The target is an antibiotic biosynthesis monooxygenase from Chloroflexota, and the chain shown may be one domain of a larger protein.

Target sequence: MEVPIVITEVAIFTALPGKDDQLGHAILQGLDIVRQHSECITAHATRCIEQPGRYMVNIVWTSLEAHTVDFRGGPLFPQWRGYIDGLIEGSAEIFHYQPF

The site combines an apolar edge strip near the start of the chain, around Val3 to Val6, with a polar stretch running from Arg35 through the loop at Ser38 and Glu39 into the strand at Ile41 to His44. Val60, Thr62 and Pro99 lie beside these. The binder is a nanobody, a single antibody domain that binds mainly through three variable loops, CDR1 to CDR3. Both chains are numbered sequentially.

Starting binder sequence: QVQLVESGGGLVQAGGSLRLSCAASGSIIGTNAVGWYRQAPGKQRELVAAISRGGRIAYADSVKGRFTLSRDNAKNTVYLQMNSLKPEDTAVYYCNVHGEKDYWGQGTQVTVSS

Backbone model:
């Protein structure tokens, strides 16, 4: 029987020129949307010291599919995107990690 | 103000069992994600087990099959049943309720002797 293992999403966002603070505020507001998801355990953001417009978002999910299928295919995803679209350079760098 | 109180820690021989409890003074256990974390001396705090707002439970790989998280909403309490304990499980165990902000208990010491 498979025992569910917690998964950490790490997402890196880089602000468009002149949007450093606006992106930071938008990420914090957007994480309130992410936290509404039934399978989100925690969600936090930190700011890169070396690059103030670079932010790291850490979200713990009950499974990989909770993020990649349920959240991304669900109604909260466009709300989350609504906060950060237009503020980021390129796309987010996103990887998923499990405890070892 | 909401407070979390952990209990159930103690000294136990390897192979033994303990049951930790996390009781909240407000009705926040049933409506938020709840996690058990542990921190051993000189190590970073790590997530051990969590229950989501949707009621799904997930574990760190190191404790799978040995630890069981459960929730009693009527008692506003979350439990961690720890079986087959090993010396490496020795740590201070904390519960966390993750809402708009994080609530943490003061922790309970678990010591597993060989």
């Amino acid at each position: 029987m498979e025992v569910p293992i917690v998964i950490t999403e790490v997402a890196i966002f880089t602000a468009l020129p002149g949007k450093d603070d606006q992106l930071g505020h938008a990420i914090l507001q957007g994480l309130d949307i992410v936290r509404q998801h039934s399978e989100c355990i925690t969600a936090h953001a930190t700011r890169c010291i070396e690059q103030p417009g670079r932010y790291m978002v850490n979200i713990v999910w009950t499974s990989l599919e909770a993020h990649t299928v349920d959240f991304r295919g669900g109604p909260l995803f466009p709300q989350w995107r609504g906060y950060i679209d237009g503020l980021i350079e390129g796309s987010a760098e996103i990887f998923h990690y499990q405890p070892f | 103000q909401v407070q979390l109180v952990e209990s159930g820690g103690g000294l136990v021989q390897a192979g033994g069992s303990l049951r930790l409890s996390c009781a909240a003074s407000g009705s926040i256990i049933g409506t938020n994600a709840v996690g058990w974390y542990r921190q051993a001396p000189g190590k970073q705090r790590e997530l051990v087990a969590a229950i989501s707002r949707g009621g799904r439970i997930a574990y760190a790989d190191s404790v799978k099959g040995r630890f069981t998280l459960s929730r009693d909403n009527a008692k506003n309490t979350v439990y961690l049943q720890m079986n087959s304990l090993k010396p490496e499980d020795t740590a201070v165990y904390y519960c966390n309720v993750h809402g708009e902000k994080d609530y943490w208990g003061q922790g309970t010491q678990v010591t597993v002797s060989s």

Structures and binding outcomes alike are computed from predicted models, not measured in an experiment.

In the starting model, CDR2 does much of the work. Binder Ser52, Arg53 and Gly54 hydrogen-bond around target Ser38 and its neighbors, while Ala58 and Tyr59 cover the apolar strip. Ala33 in CDR1 and Ala50 in CDR2 rest against Ile41, and CDR3 contributes His98 and Asp102. This design is the first parent sequence, the running best against which each edit is compared.

## Step 1: His98 and Asp102

The binder with p.His98Glu/p.Asp102Thr is predicted to underperform the parent sequence, which is retained. Both residues sit in CDR3. In the parent, His98 hydrogen-bonds to target Arg35 and to the backbone of Ala43, and lies against Arg35, Thr42 and His44; Asp102 hydrogen-bonds to His44. Neither replacement is placed reliably by the model. The contacts do not fully explain the loss, since glutamate could in principle attract Arg35. One likely factor is that threonine lacks the negative charge that aspartate offers His44.

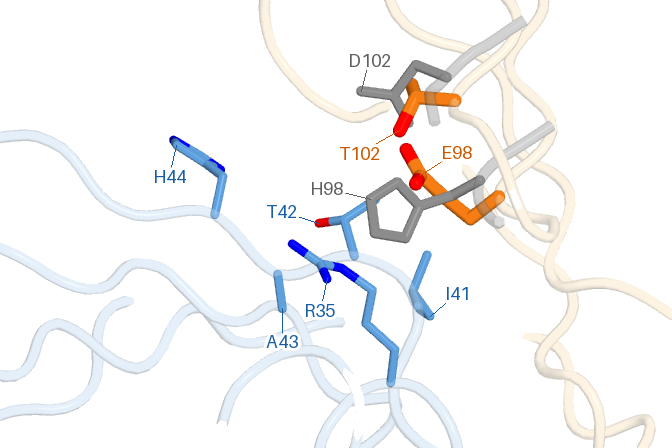
Close-up of p.His98Glu/p.Asp102Thr, with the old side chains gray, the new ones orange and target residues Arg35, Ile41, Thr42, Ala43 and His44 blue. In every panel, a dashed line is a polar contact in that particular model; a bond that most other predictions lack is treated as absent in the text.

## Step 2: Ala58

Incorporating p.Ala58Ser is predicted to reduce affinity sharply, and the parent sequence stays in place. Ala58, in CDR2, nestles against target Pro4, Val6 and Thr62. The model offers no dependable position for the serine. The change is small in size but adds a polar hydroxyl, which probably suits the apolar surface of Pro4 and Val6 less well than a plain methyl group.

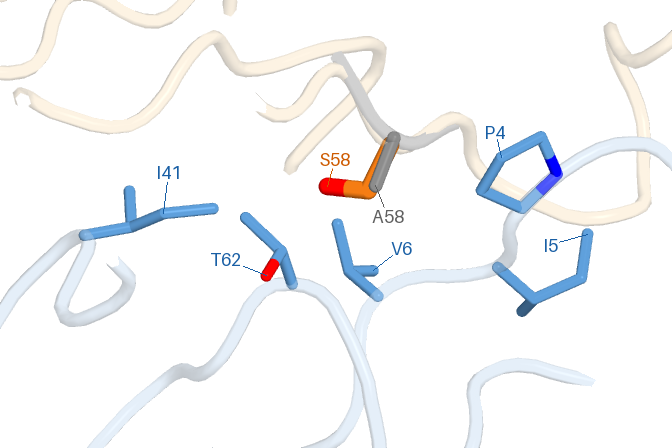
Close-up of p.Ala58Ser laid onto the earlier design's pose, with target residues Pro4, Ile5, Val6, Ile41 and Thr62.

## Step 3: Ser52

The outcome of p.Ser52Tyr for engagement of the target is a large predicted loss; the parent sequence is unchanged. Ser52, in CDR2, is a compact residue that hydrogen-bonds to Glu39 and to the backbone of Ser38, and also touches Glu39. The tyrosine has no trustworthy placement. Its much larger ring probably cannot fit where the small serine makes these contacts.

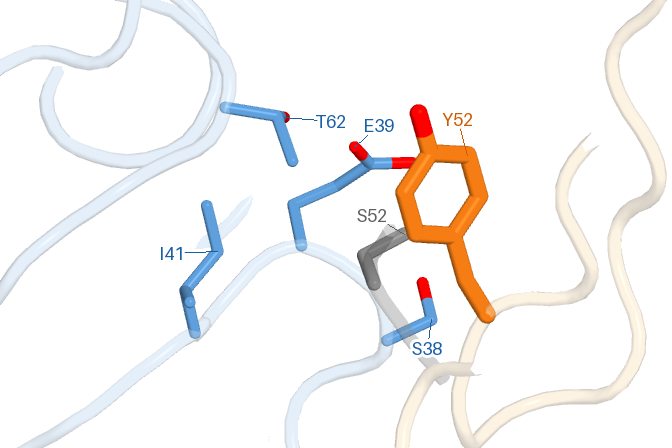
Close-up of p.Ser52Tyr, with target residues Ser38, Glu39, Ile41 and Thr62.

## Step 4: Arg53 and Tyr59

In the mutant p.Arg53Phe/p.Tyr59Pro, target binding is predicted to be strongly diminished, and the parent sequence is kept. Both positions are in CDR2. Arg53 hydrogen-bonds to the backbone of target Arg35, pairs backbone to backbone with Ser38 and rests against it. Tyr59 touches Val3 and pairs through its backbone with Pro4 and Val6. Neither new residue is confidently positioned. Phenylalanine cannot supply a side-chain hydrogen bond, and proline lacks the usual backbone NH, so either edit could contribute; the pair does not separate them.

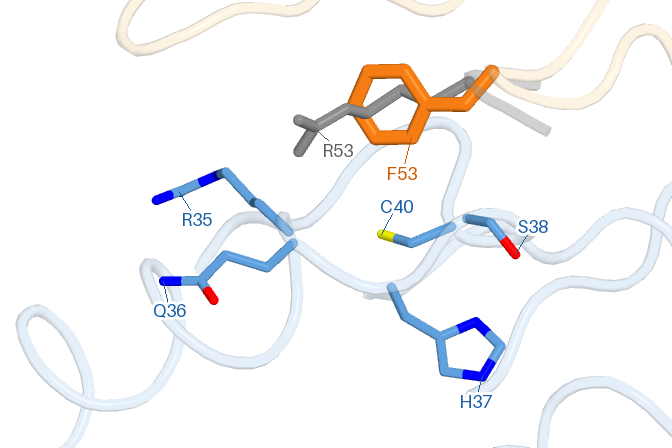
Close-up of p.Arg53Phe from this step, laid onto the earlier design's pose, with target residues Arg35, Gln36, His37, Ser38 and Cys40.

## Step 5: Ser52 and Arg56

The binder with p.Ser52Tyr/p.Arg56Glu is predicted to fall far short of the parent sequence, which remains the reference. Ser52 has the Ser38 and Glu39 contacts described above, and its neighbor in CDR2, Arg56, lies against Glu39 and Thr62. Both new side chains are poorly defined in the model. Tyrosine at 52 already carries a large predicted loss alone; glutamate at 56 probably adds repulsion by bringing a negative charge towards Glu39, though its own share is not isolated.

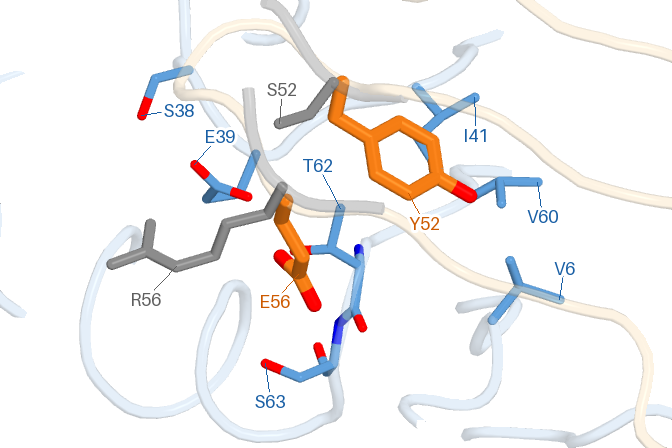
Close-up of p.Ser52Tyr/p.Arg56Glu laid onto the earlier design's pose, with target residues Val6, Ser38, Glu39, Ile41, Val60, Thr62 and Ser63.

## Step 6: Arg53 and Ala58

Incorporating p.Arg53Lys/p.Ala58Gly is predicted to reduce affinity, so the parent sequence carries on. Arg53 serves the backbone of Arg35 and the Ser38 region, and Ala58 fills the space by Pro4, Val6 and Thr62. The model settles neither replacement. Lysine preserves the positive charge, whereas glycine removes the methyl group that meets the apolar strip. That lost apolar contact is a plausible cause, but the combined result cannot assign it.

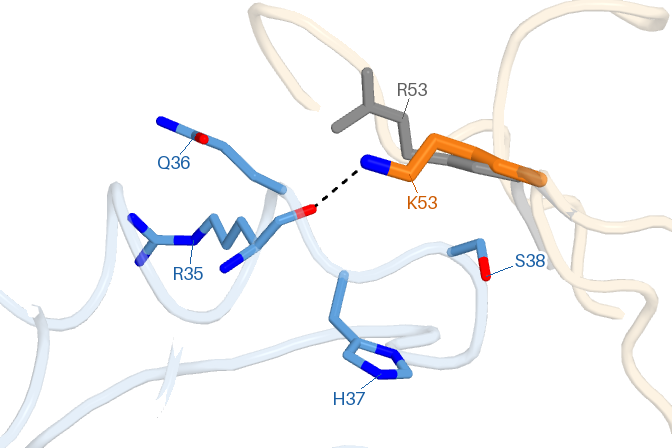
Close-up of p.Arg53Lys from this step, with target residues Arg35, Gln36, His37 and Ser38.

## Step 7: Tyr59

The outcome of p.Tyr59Ile for engagement of the target is a predicted loss, and the parent sequence stands. Tyr59 in CDR2 sets its side chain against Val3 while its backbone pairs with Pro4 and Val6. The isoleucine is not placed with confidence. The contacts leave the result unexplained: isoleucine is also apolar and could, in principle, still meet Val3.

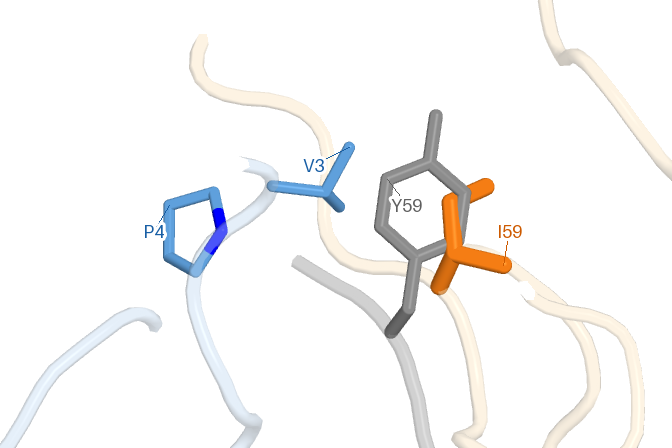
Close-up of p.Tyr59Ile, with target residues Val3 and Pro4.

## Step 8: Ile57 and Tyr59

In the mutant p.Ile57Pro/p.Tyr59Leu, target binding is predicted to be enhanced, and this design becomes the parent sequence. Ile57, in CDR2, makes only slight contact with Pro4 beforehand; Pro57 instead lies against Val3. Leu59 keeps both the Val3 contact and the backbone pairing with Pro4 and Val6 that Tyr59 has. Nearby, binder Asp61 gains contact with Ile5 while Lys64 gives up Val3. The added apolar cover on Val3 may help, but the edits come together and neither earns sole credit.

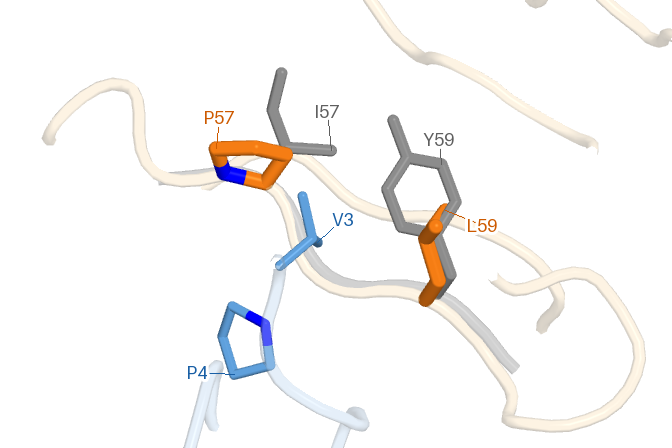
Close-up of p.Ile57Pro/p.Tyr59Leu, with target residues Val3 and Pro4.

## Step 9: Arg53

The binder with p.Arg53Lys is predicted to outbind the parent sequence and replaces it. In the current model, Arg53 hydrogen-bonds to the backbone of Arg35 and Gln36, rests on Gln36 and pairs backbone to backbone with Ser38. Lys53 preserves all of the hydrogen bonding, but its side chain now rests on Ser38 instead of Gln36. The retained positive, hydrogen-bonding side chain explains why the swap is tolerated; the contacts do not clearly show why it is favored. The result also suggests that lysine is not the main burden in step 6, although the surrounding sequence differs.

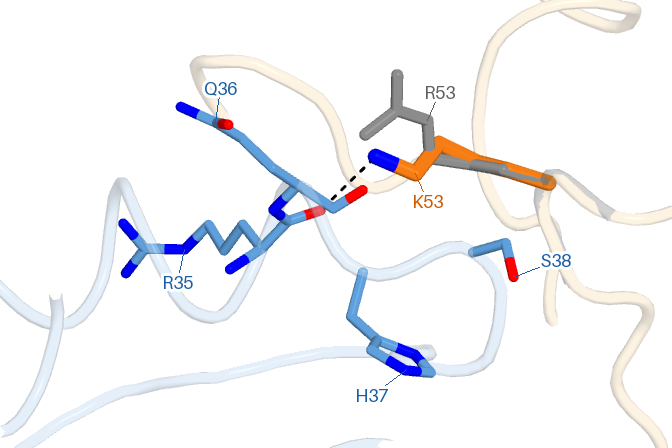
Close-up of p.Arg53Lys, with target residues Arg35, Gln36, His37 and Ser38.

## Step 10: Leu59 and Glu100

Incorporating p.Leu59Val/p.Glu100Lys is predicted to boost affinity, and the result is the new parent sequence. Val59 maintains the Val3 contact and the backbone pairing with Pro4 and Val6. In CDR3, Glu100 has no steady partner on the target, whereas Lys100 forms a salt bridge with Asp32. This new attraction between opposite charges is the clearest change and a likely contributor, but the share of each edit is not separated.

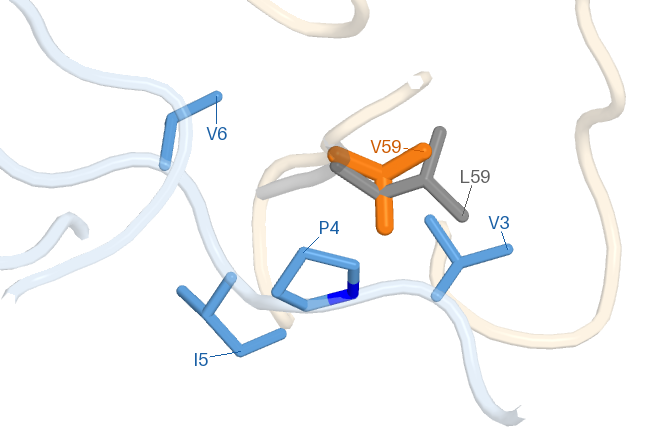
Close-up of p.Leu59Val from this step, with target residues Val3, Pro4, Ile5 and Val6.

## Step 11: Arg56

The outcome of p.Arg56Ser for engagement of the target is a predicted loss; the parent sequence is retained. Arg56 now forms a salt bridge with Glu39 as well as lying against it. Ser56 still hydrogen-bonds to Glu39, but it is short and uncharged. Losing the charge attraction probably accounts for the weaker prediction.

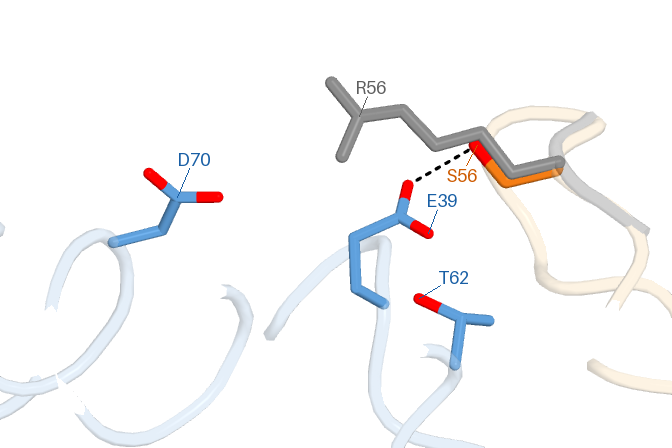
Close-up of p.Arg56Ser, with target residues Glu39, Thr62 and Asp70.

## Step 12: Arg56 and Ala58

In the mutant p.Arg56Leu/p.Ala58Pro, target binding is predicted to be greatly diminished, leaving the parent sequence as it was. Arg56 holds the Glu39 salt bridge, and Ala58 sits against Pro4, Val6 and Thr62. Neither substitute has a reliable position. Leucine cannot form a salt bridge, which probably costs something, but the effect of proline at 58 is mixed into the same result.

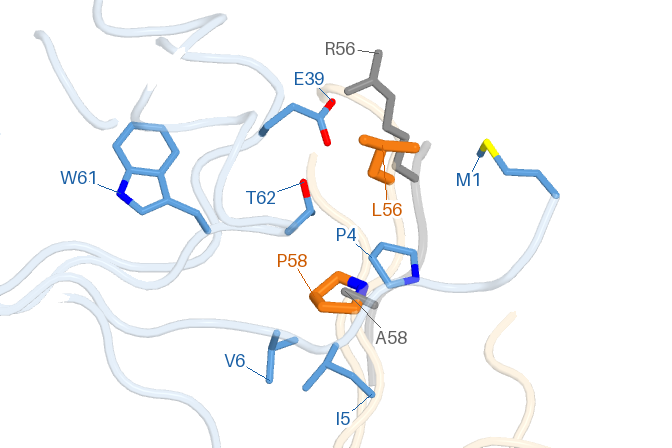
Close-up of p.Arg56Leu/p.Ala58Pro laid onto the earlier design's pose, with target residues Met1, Pro4, Ile5, Val6, Glu39, Trp61 and Thr62.

## Step 13: Lys53 and Gly54

The binder with p.Lys53Tyr/p.Gly54Asp is predicted to underperform the parent sequence by a large margin, so the parent stays. Lys53 hydrogen-bonds to the backbone of Arg35 and Gln36, and both Lys53 and Gly54 pair backbone to backbone with Ser38. The model cannot fix either new side chain. Tyrosine lacks lysine's charge, and aspartate adds bulk and charge where glycine has no side chain; either may disturb this tight stretch.

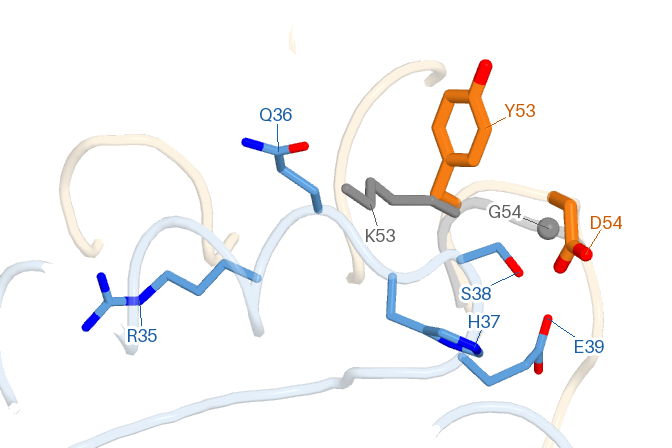
Close-up of p.Lys53Tyr/p.Gly54Asp laid onto the earlier design's pose, with target residues Arg35, Gln36, His37, Ser38 and Glu39.

## Step 14: Ala33 and Gly54

Incorporating p.Ala33Leu/p.Gly54Asp is predicted to reduce affinity severely, and the parent sequence is not replaced. Ala33 in CDR1 touches Ile41, while Gly54 in CDR2 pairs through its backbone with Ser38. Both replacements are left uncertain in the model. Leucine is apolar like alanine but larger, so crowding is a possible reason; the aspartate may matter as much.

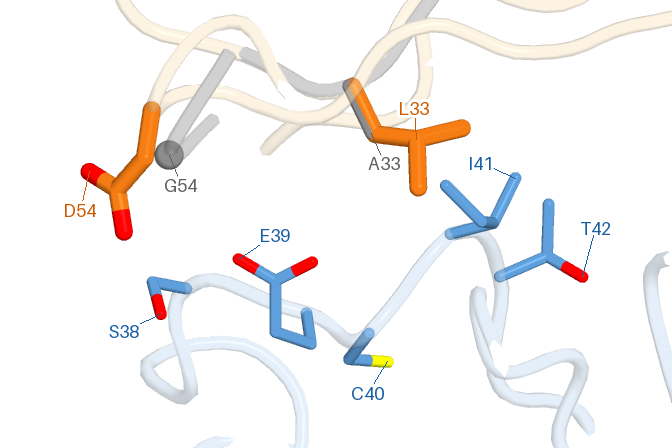
Close-up of p.Ala33Leu/p.Gly54Asp laid onto the earlier design's pose, with target residues Ser38, Glu39, Cys40, Ile41 and Thr42.

## Step 15: Asp102

The outcome of p.Asp102Ser for engagement of the target is a predicted loss, and the parent sequence holds. Asp102 in CDR3 hydrogen-bonds to His44. Ser102 has no lasting contact with the target, and binder His98 also loses its touch on His44. Serine is shorter and uncharged, which probably leaves it unable to replace aspartate here.

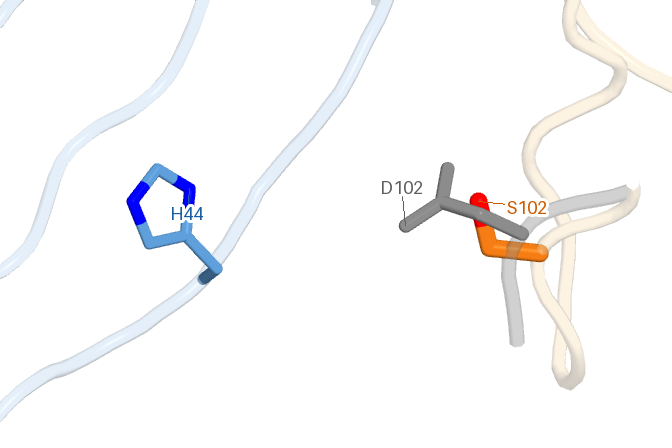
Close-up of p.Asp102Ser, with target residue His44.

## Step 16: Pro57 and His98

In the mutant p.Pro57Phe/p.His98Leu, target binding is predicted to be heavily diminished, and the parent sequence is kept. Pro57 in CDR2 lies against Val3; His98 in CDR3 hydrogen-bonds to Arg35 and the backbone of Ala43. The modelled positions of both new residues are unreliable. Leucine cannot make side-chain hydrogen bonds, a likely part of the loss, but the bulkier phenylalanine may also contribute.

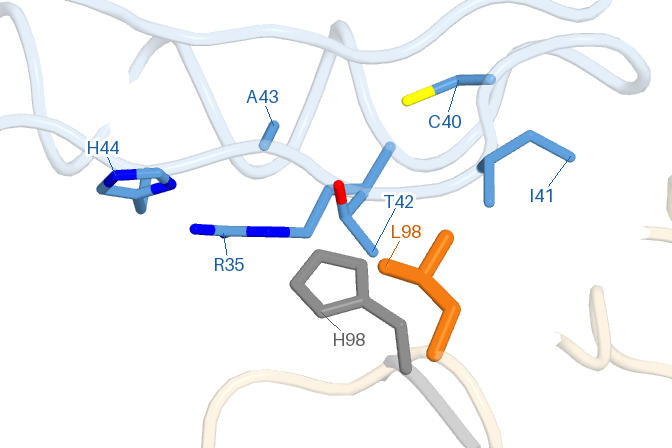
Close-up of p.His98Leu from this step, with target residues Arg35, Cys40, Ile41, Thr42, Ala43 and His44.

## Step 17: Ala50 and Ala58

The binder with p.Ala50Val/p.Ala58Pro is predicted to trail the parent sequence by a wide margin, and the parent is unchanged. Ala50 rests on Ile41, and Ala58 on Pro4, Val6 and Thr62. Neither replacement is modelled with confidence. Both are larger than alanine, so limited space is a reasonable inference, without showing which edit costs more.

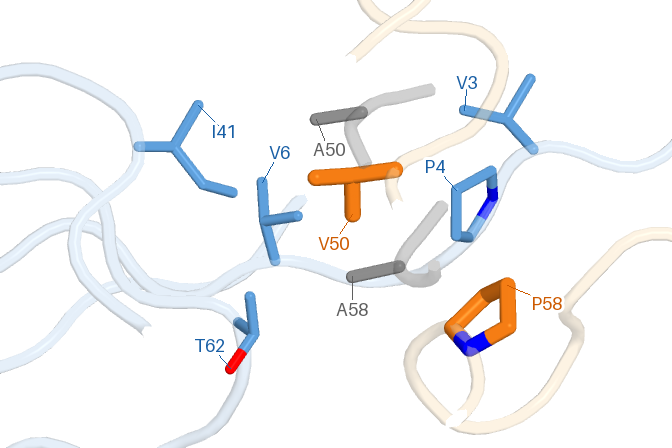
Close-up of p.Ala50Val/p.Ala58Pro, with target residues Val3, Pro4, Val6, Ile41 and Thr62.

## Final design

The overall best is the parent sequence established in step 10. It carries p.Arg53Lys/p.Ile57Pro/p.Tyr59Val/p.Glu100Lys relative to the start and is predicted to bind far better, with moderate confidence in the modelled interface.

Final binder sequence: QVQLVESGGGLVQAGGSLRLSCAASGSIIGTNAVGWYRQAPGKQRELVAAISKGGRPAVADSVKGRFTLSRDNAKNTVYLQMNSLKPEDTAVYYCNVHGKKDYWGQGTQVTVSS

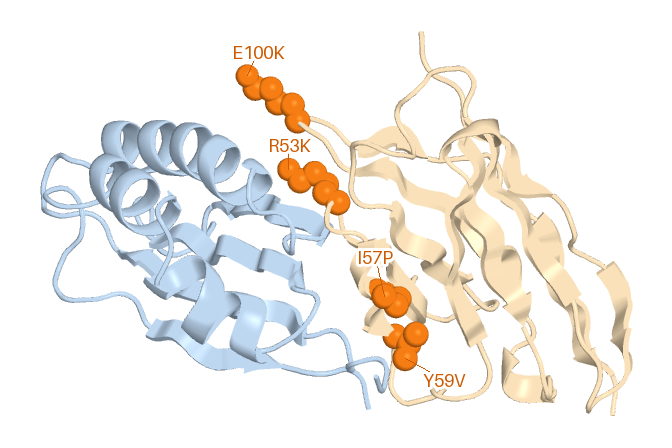
The whole final complex, with the target pale blue, the binder pale orange and the side chains that differ from the start shown as orange spheres.

## What this target favors

The predictions favor a compact, closely fitted CDR2. Position 52 wants a small hydrogen-bonding residue such as serine for Ser38 and Glu39; tyrosine is best avoided. Position 58 wants alanine: serine alone is strongly disfavored, and glycine and proline appear only in losing combinations. Small residues at 33, 50 and 54 also look prudent, though their replacements are never tested alone.

Charge should be matched to the target. Position 53 favors lysine, with arginine a workable alternative, to reach the backbone of Arg35 and Gln36. Position 56 favors arginine opposite Glu39; serine is weaker, and glutamate or leucine fares badly in combination. In CDR3, Asp102 suits His44 better than serine does, and His98 is worth keeping for Arg35 and Ala43, although its replacements are always paired with other edits. Lys100 opposite Asp32 is promising on the same terms.

Along the strip at Val3 to Val6, proline at 57 with leucine or valine at 59 accompanies the predicted gains. Isoleucine at 59 fails in the original setting, so an apolar side chain there is not sufficient by itself, and its neighbors may matter.